# Minibinder variants against cytochrome c553

The target is cytochrome c553 from Mycobacteriaceae.

Target sequence: MTAPSYSAVHARVQNARGRARRHACIDCGRPARQWSYDHADPAELVDARGMEYSTDPTHYDPRCNPCHRAFDSAYRKQGIPRLHALAAELEPQIRAAIAARKEARKASDVLAVEYWDDELERLSAPLRNDPRAERTA

Starting binder sequence: SLVLSRRARQQIELIHIIIRRIPERAAESAANGGSDDDRDDAEDAIAFLLRRERRILDAARAR

Structure prediction before any mutation:
């Protein structure tokens, strides 16, 4: 299945809403230059270069080029520290659960192995893809 | 050429951050006289996380 390209979607936004330059930048008030993706579409797509975008024209705001770059940069930076904090929390629990499962396997304790398998699946919840969040694209 | 959702990309990034932490902990343990069991547990944890990464990639290909 071929999704529309980043460029094709920006053309759709321009066709639906006019040129971004006819609007003030939502952040600074200077003339906008681009329709800037708001990073809020649960059905967002990613192109081959790693650029996030939406096929829904209502997920775009008018921004000048410097504010567009700053908005995307600030958005990405807020996510990275959270991932590091979550990794610091999860890593020792995953190691401990794997060690406990190893001990249960050595003891041939089938119920304990099942328990730690379930624990590893629960610890993996942040690592699972959620297909329901992506089905409506 | 594989297109990943934002959520899938963040999940893979989280997996890679966790994986990088595991050898740092094992290296600290080895410097303090850690055992071969600590290294085996670290290798098992990495394998577990790589299987999770594989699942994410396979789900993306099925779309």
């Amino acid at each position: 299945m071929t999704a529309p390209s980043y460029s094709a979607v920006h053309a759709r936004v321009q066709n639906a809403r006019g040129r971004a330059r006819r609007h003030a930048c939502i952040d600074c008030g200077r003339p906008a230059r681009q329709w800037s993706y708001d990073h809020a579409d649960p059905a967002e797509l990613v192109d081959a270069r790693g650029m996030e975008y939406s096929t829904d024209p209502t997920h775009y705001d008018p921004r000048c080029n410097p504010c567009h770059r700053a908005f995307d940069s600030a958005y990405r930076k807020q996510g990275i520290p959270r991932l590091h904090a979550l990794a610091a929390e999860l890593e020792p629990q995953i190691r401990a659960a794997i060690a406990a499962r190893k001990e249960a396997r050595k003891a041939s304790d089938v119920l304990a192995v099942e328990y730690w398998d379930d624990e590893l699946e629960r610890l993996s919840a942040p690592l699972r893809n959620d297909p329901r969040a992506e089905r409506t694209a | 050429s594989l297109v990943l959702s934002r959520r899938a990309r963040q999940q893979i990034e989280l997996i890679h951050i966790i994986i990088r932490r595991i050898p740092e902990r094992a290296a600290e343990s080895a410097a303090n006289g850690g055992s071969d069991d600590d290294r085996d547990d670290a290798e098992d944890a990495i394998a577990f996380l790589l299987r999770r990464e594989r699942r994410i990639l396979d789900a993306a290909r099925a779309r």

All structures and outcomes here are computed by a structure prediction model, and real binding may differ.

1. The edit I22F enlarges an isoleucine on the binder's first helix that rests against target Glu91 and Arg95. The variant comes out behind in the prediction, so the starting design remains the template, the best design so far. Phe22 keeps both neighbours and adds a backbone hydrogen bond to Arg95. On the second helix, binder Arg52 settles against target Ser124, while binder Phe48 loses target Ile94. The larger ring may shift the binder at the expense of that hydrophobic contact.

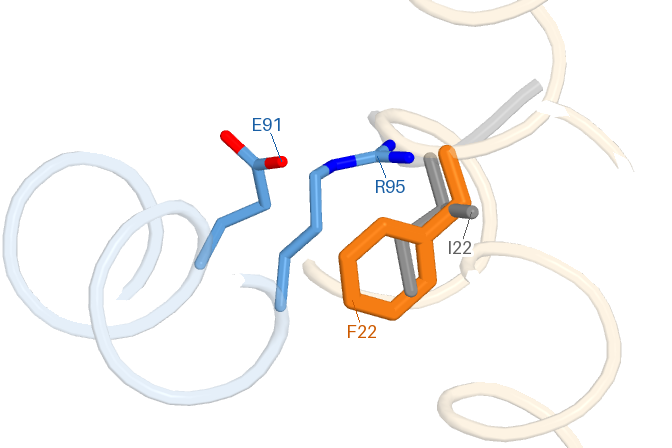
I22F beside target Glu91 and Arg95, with the old binder laid onto the new pose, the old side chain gray, the new one orange and target residues blue. These views use one predicted model apiece and draw its polar contacts as dashes; only those that persist from model to model count as bonds in the text.

2. I17V shortens a first-helix side chain that touches Leu83, His84 and Ala87 on a target helix. Predicted affinity is lower, and the edit is dropped. Val17 still meets His84 and Ala87 but falls short of Leu83, and binder Gln11 loses its hydrogen bond to the backbone of target Pro126. The extra carbon of isoleucine probably matters because it reaches Leu83.

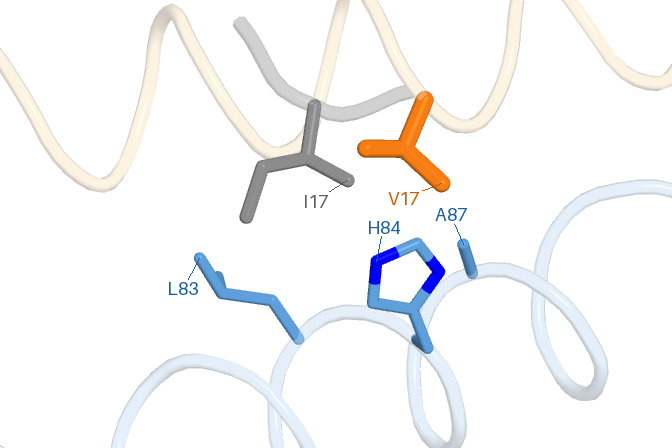
I17V with target Leu83, His84 and Ala87.

3. R6Y replaces an arginine early in the first helix that forms a salt bridge with target loop residue Glu44 and a hydrogen bond with target Tyr75. The modelled interaction is about as strong as before, and the template stays. Tyr6 lies against target Glu52, Tyr75 and Arg76, while binder Arg7 takes over the salt bridge to Glu44. The gains plausibly balance the losses.

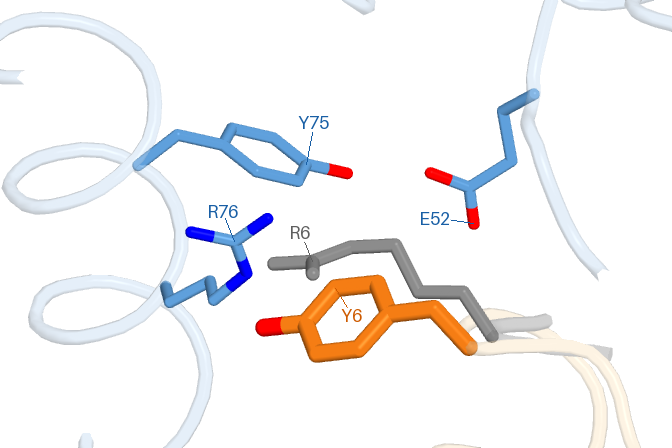
R6Y with target Glu52, Tyr75 and Arg76, the old binder laid onto the new pose.

4. L49A trims a second-helix leucine that only grazes target Ile94 and Leu127. The modelled interface deteriorates sharply, and Leu49 is retained. The variant cannot be placed reliably on the target. Such light contacts do not explain so large an effect, though the leucine may brace the binder's two helices or support neighbours that make firmer contact.

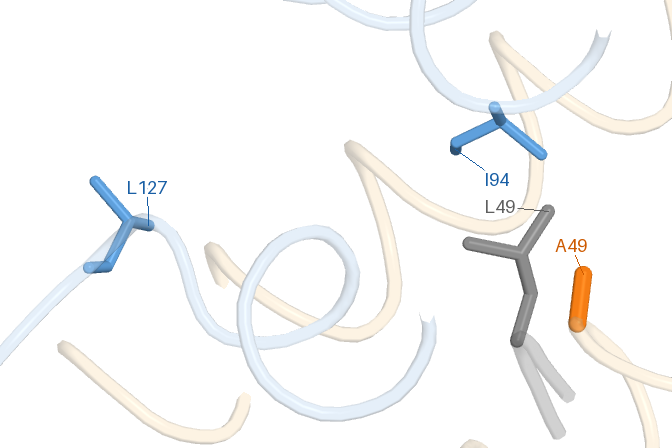
L49A with target Ile94 and Leu127.

5. L14K puts lysine in place of a first-helix leucine that sits among target Leu83, Leu86, Ala87 and Leu127. This is a far poorer predicted binder, and it is set aside. No dependable bound arrangement emerges. All of the leucine's partners are nonpolar, so the likely cost is burying a charged amino group with nothing to pair with it.

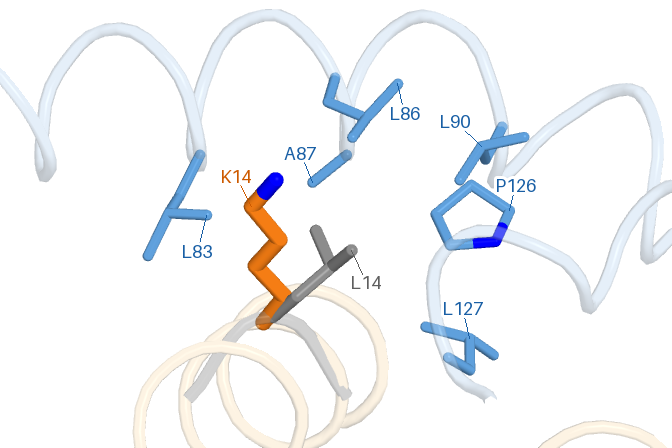
L14K laid onto the earlier pose, among target Leu83, Leu86, Ala87, Leu90, Pro126 and Leu127.

6. F48W enlarges the second-helix aromatic residue that contacts target Ile94, Ile98 and Leu120. The modelled interaction gets stronger, and this variant becomes the template. Trp48 keeps those partners and extends to target Ser124 and Leu127. Binder Arg52 gives up its salt bridge to target Glu121 and its hydrogen bond to Ser124. The broader indole ring seems to cover the largely nonpolar surface between the target helices well enough to outweigh those polar losses.

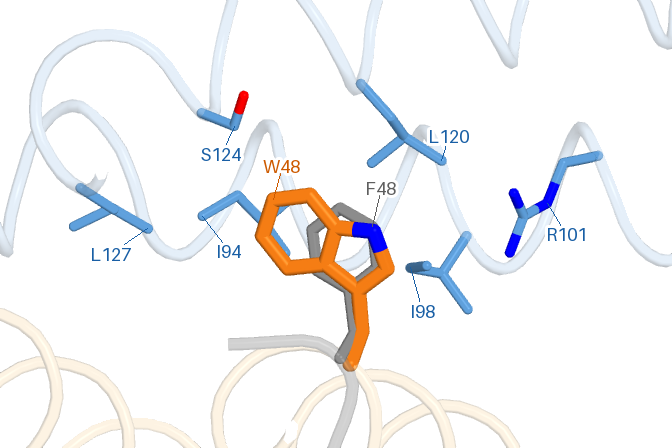
F48W with target Ile94, Ile98, Arg101, Leu120, Ser124 and Leu127.

7. I17L moves the branch point of the binder side chain lying against target Leu83, His84 and Ala87. The variant comes out level with the template in the prediction and is not carried forward. Leu17 touches Leu83 and His84 but leaves Ala87, and binder Leu14 loses its own contact with Leu83. This patch appears to tolerate some rearrangement as long as position 17 reaches Leu83.

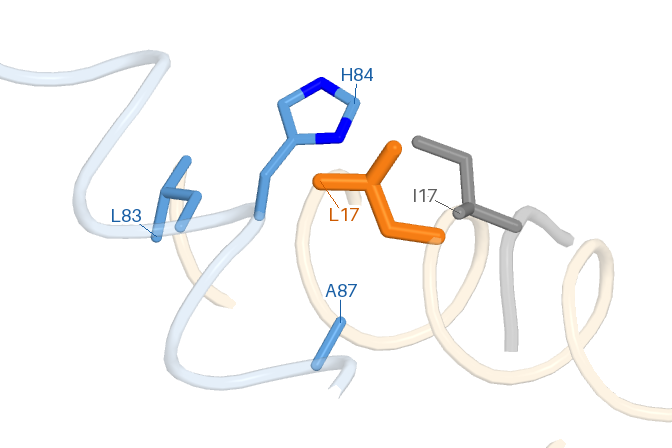
I17L with target Leu83, His84 and Ala87.

8. I56Q exchanges an isoleucine late in the second helix, in slight contact with target Leu127 and Asn129, for glutamine. Predicted affinity is much lower, so the template keeps Ile56. The model finds no trustworthy placement for the variant, and the old contacts alone do not account for that. A polar amide here may disturb the hydrophobic packing that holds the binder's helices together near Leu127.

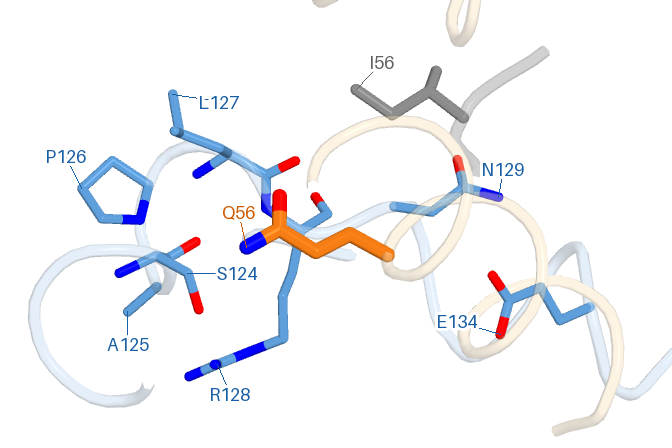
I56Q laid onto the earlier pose, with target Ser124 through Asn129 and Glu134.

9. D41N removes the charge from a second-helix aspartate that touches target Ala99 and forms a salt bridge with target Lys102. The modelled interface improves, and the edit joins F48W in the template. Asn41 stays against Ala99 and now hydrogen bonds to Lys102. The contacts give no clear reason for the gain. One possibility is that a neutral amide eases the crowding of negative charge beside binder Asp37, Asp40 and Asp44 while still engaging the lysine.

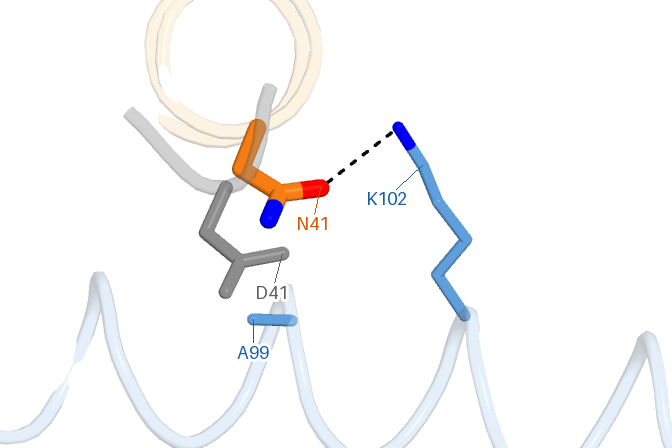
D41N with target Ala99 and Lys102.

10. I18L swaps in an isomer at a first-helix position contacting target Ala87, Leu90 and Glu91. Predicted affinity is essentially unchanged, and Ile18 stays. Leu18 holds the same partners and also reaches target Ile94, while binder Arg25 comes to rest against Glu91. Either branched hydrophobic residue seems to fill this site adequately, with no evident benefit from the added contacts.

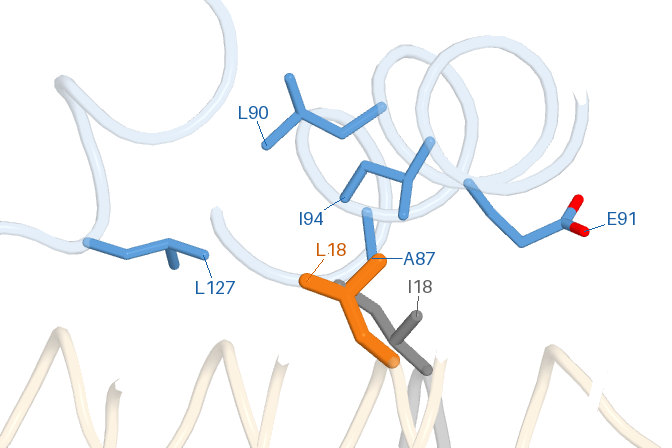
I18L with target Ala87, Leu90, Glu91, Ile94 and Leu127.

11. I17M places a longer, unbranched side chain where the binder's isoleucine meets target Leu83, His84 and Ala87. The result is a comparable predicted binder, which leaves the template as it is. Met17 keeps Leu83 and His84 but not Ala87, and binder Ile18 gains target Ile94. As with leucine, reaching Leu83 appears to matter more than the exact shape.

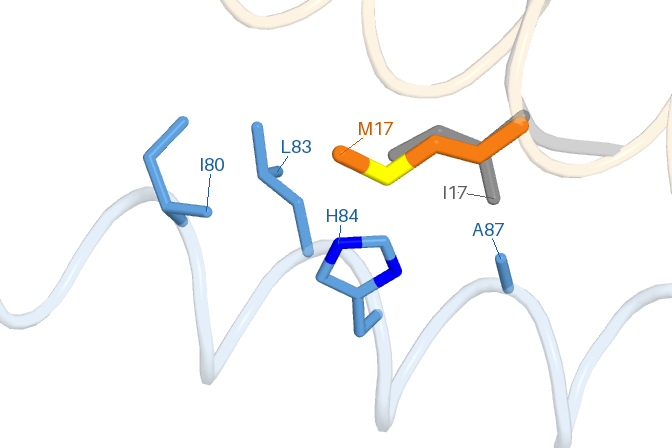
I17M with target Ile80, Leu83, His84 and Ala87.

12. D40E lengthens an acidic second-helix residue that just brushes target Lys102. The modelled interface holds steady, and the edit is not adopted. Glu40 is similarly marginal to Lys102, although binder Ala45 picks up a contact with target Arg95. Keeping the same charge at the rim of the interface probably changes little.

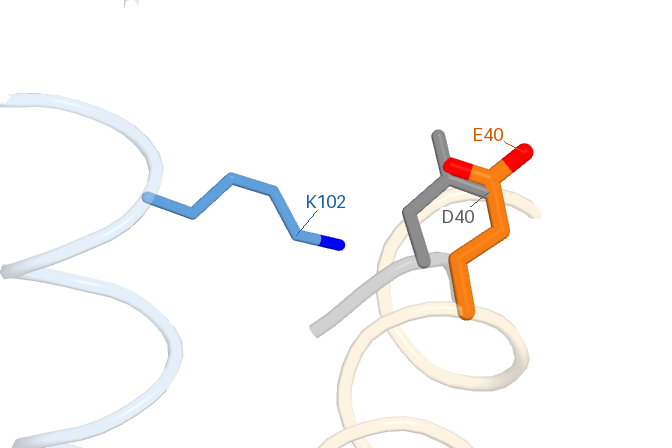
D40E with target Lys102.

13. I17V is now made in the template carrying Trp48 and Asn41, where binder Ile17 still touches target Leu83, His84 and Ala87. The modelled interaction gets weaker, and isoleucine is kept. Val17 again misses Leu83, this time with no contact lost elsewhere. That supports the inference that its short reach is the cause in both backgrounds.

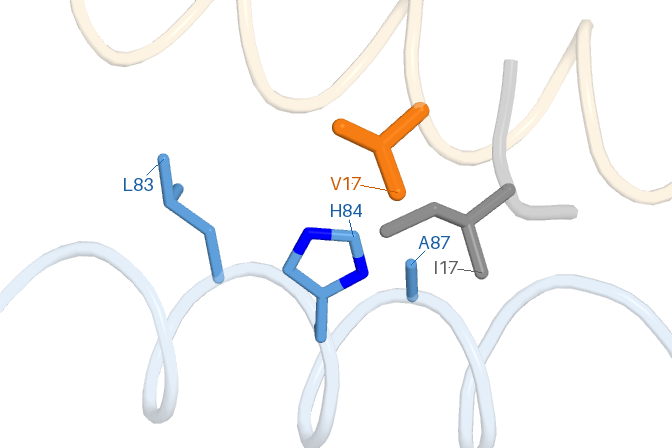
I17V beside target Leu83, His84 and Ala87.

14. L50Q makes a polar residue of a second-helix leucine that has no consistent contact with the target. The variant is neither ahead nor behind in the prediction, so the template stands. Gln50 likewise finds no lasting partner on the target. This position probably faces solvent, which would explain why it accepts an edit when neighbouring Leu49 does not accept alanine.

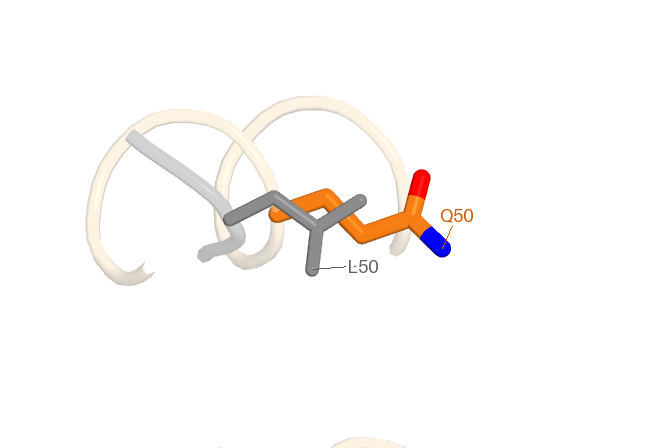
L50Q, with no target residue close enough to be drawn.

15. R7E reverses the charge of a first-helix arginine that, in the current template, lightly touches target loop residues Pro42 and Asn129. Predicted affinity stays about the same, and the edit is left out. Glu7 retains only a glancing contact with Asn129. Tolerance of the opposite charge suggests that this position contributes little to the interface.

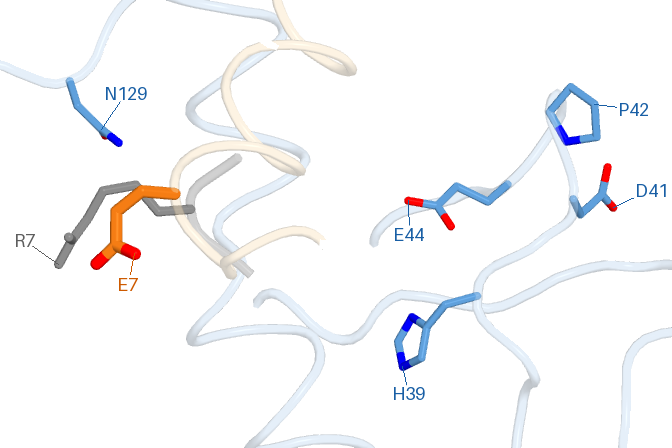
R7E with target His39, Asp41, Pro42, Glu44 and Asn129.

16. D44H substitutes histidine for a second-helix aspartate that forms a salt bridge with target Lys102. The variant comes out far behind in the prediction and is discarded. Its position on the target is too uncertain for new contacts to be read. Histidine is bulkier and mostly neutral, so the lost charge pair, a poor fit of the ring, or both could be responsible.

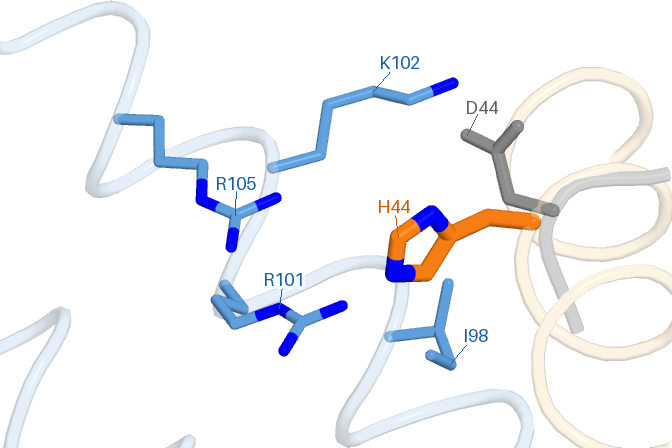
D44H laid onto the earlier pose, with target Ile98, Arg101, Lys102 and Arg105.

17. D37Q neutralizes a second-helix aspartate lying close to target Glu103, which is also negative. The modelled interaction shows no real change, and the template keeps Asp37. Gln37 hydrogen bonds to Glu103, and binder Arg6 gains a salt bridge with target Glu52. These polar groups may be exposed enough that water damps both the old repulsion and the new attractions.

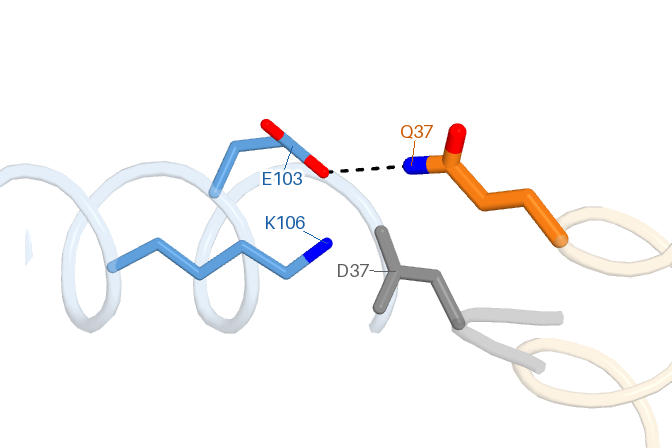
D37Q with target Glu103 and Lys106.

18. I18R introduces arginine where the first-helix isoleucine lies against target Ala87, Leu90 and Glu91. Predicted affinity is far lower, and the edit is rejected. The model does not settle on a credible complex. Although Glu91 offers an opposite charge, the arginine would probably have to fit its long, charged side chain into the nonpolar space by Ala87 and Leu90, which suits isoleucine and leucine.

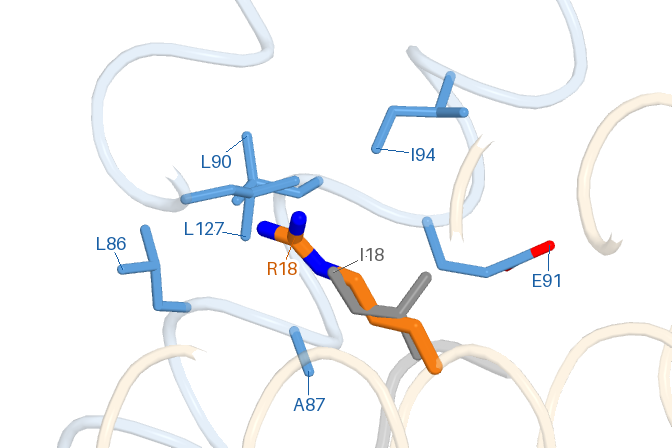
I18R laid onto the earlier pose, with target Leu86, Ala87, Leu90, Glu91, Ile94 and Leu127.

The best design overall is variant 9, which carries F48W and D41N. It is a far better predicted binder than the starting design, and its interface is modelled with confidence.

Final binder sequence: SLVLSRRARQQIELIHIIIRRIPERAAESAANGGSDDDRDNAEDAIAWLLRRERRILDAARAR

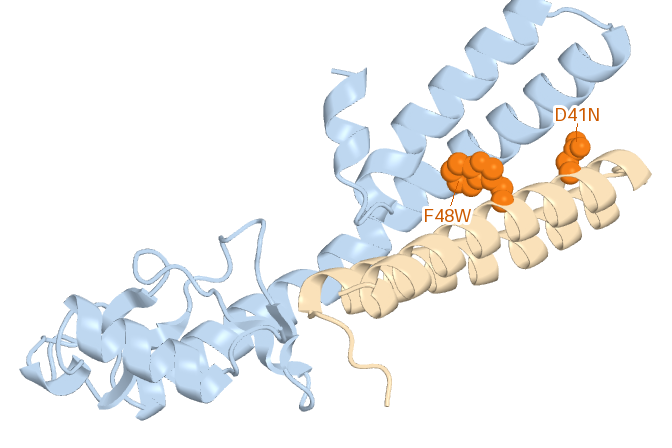
The whole final complex, with the target pale blue, the binder pale orange and the side chains changed by F48W and D41N as orange spheres.

Against this target, the predictions favor a hydrophobic face built from both binder helices. On the first, Leu14, Ile17 and Ile18 cover the target helix from Leu83 to Glu91, while Gln11, Leu14 and Ile15 meet target Leu127. Position 17 does best with a nonpolar side chain that reaches target Leu83, as isoleucine, leucine and methionine do, and position 18 accepts isoleucine or leucine. On the second helix, tryptophan is preferred to phenylalanine at position 48, where it spans target Ile94, Ile98, Leu120, Ser124 and Leu127. Binder Leu49 and Ile56 are best kept large and hydrophobic despite their light contact with the target.

Beside this face, target Lys102 is best served in the predictions by aspartate at binder position 44 and a neutral asparagine at 41. The edits tried at binder positions 6, 7, 37, 40 and 50 make little difference. The predictions disfavor positively charged residues at 14 or 18, valine at 17, phenylalanine at 22, histidine at 44, alanine at 49 and glutamine at 56.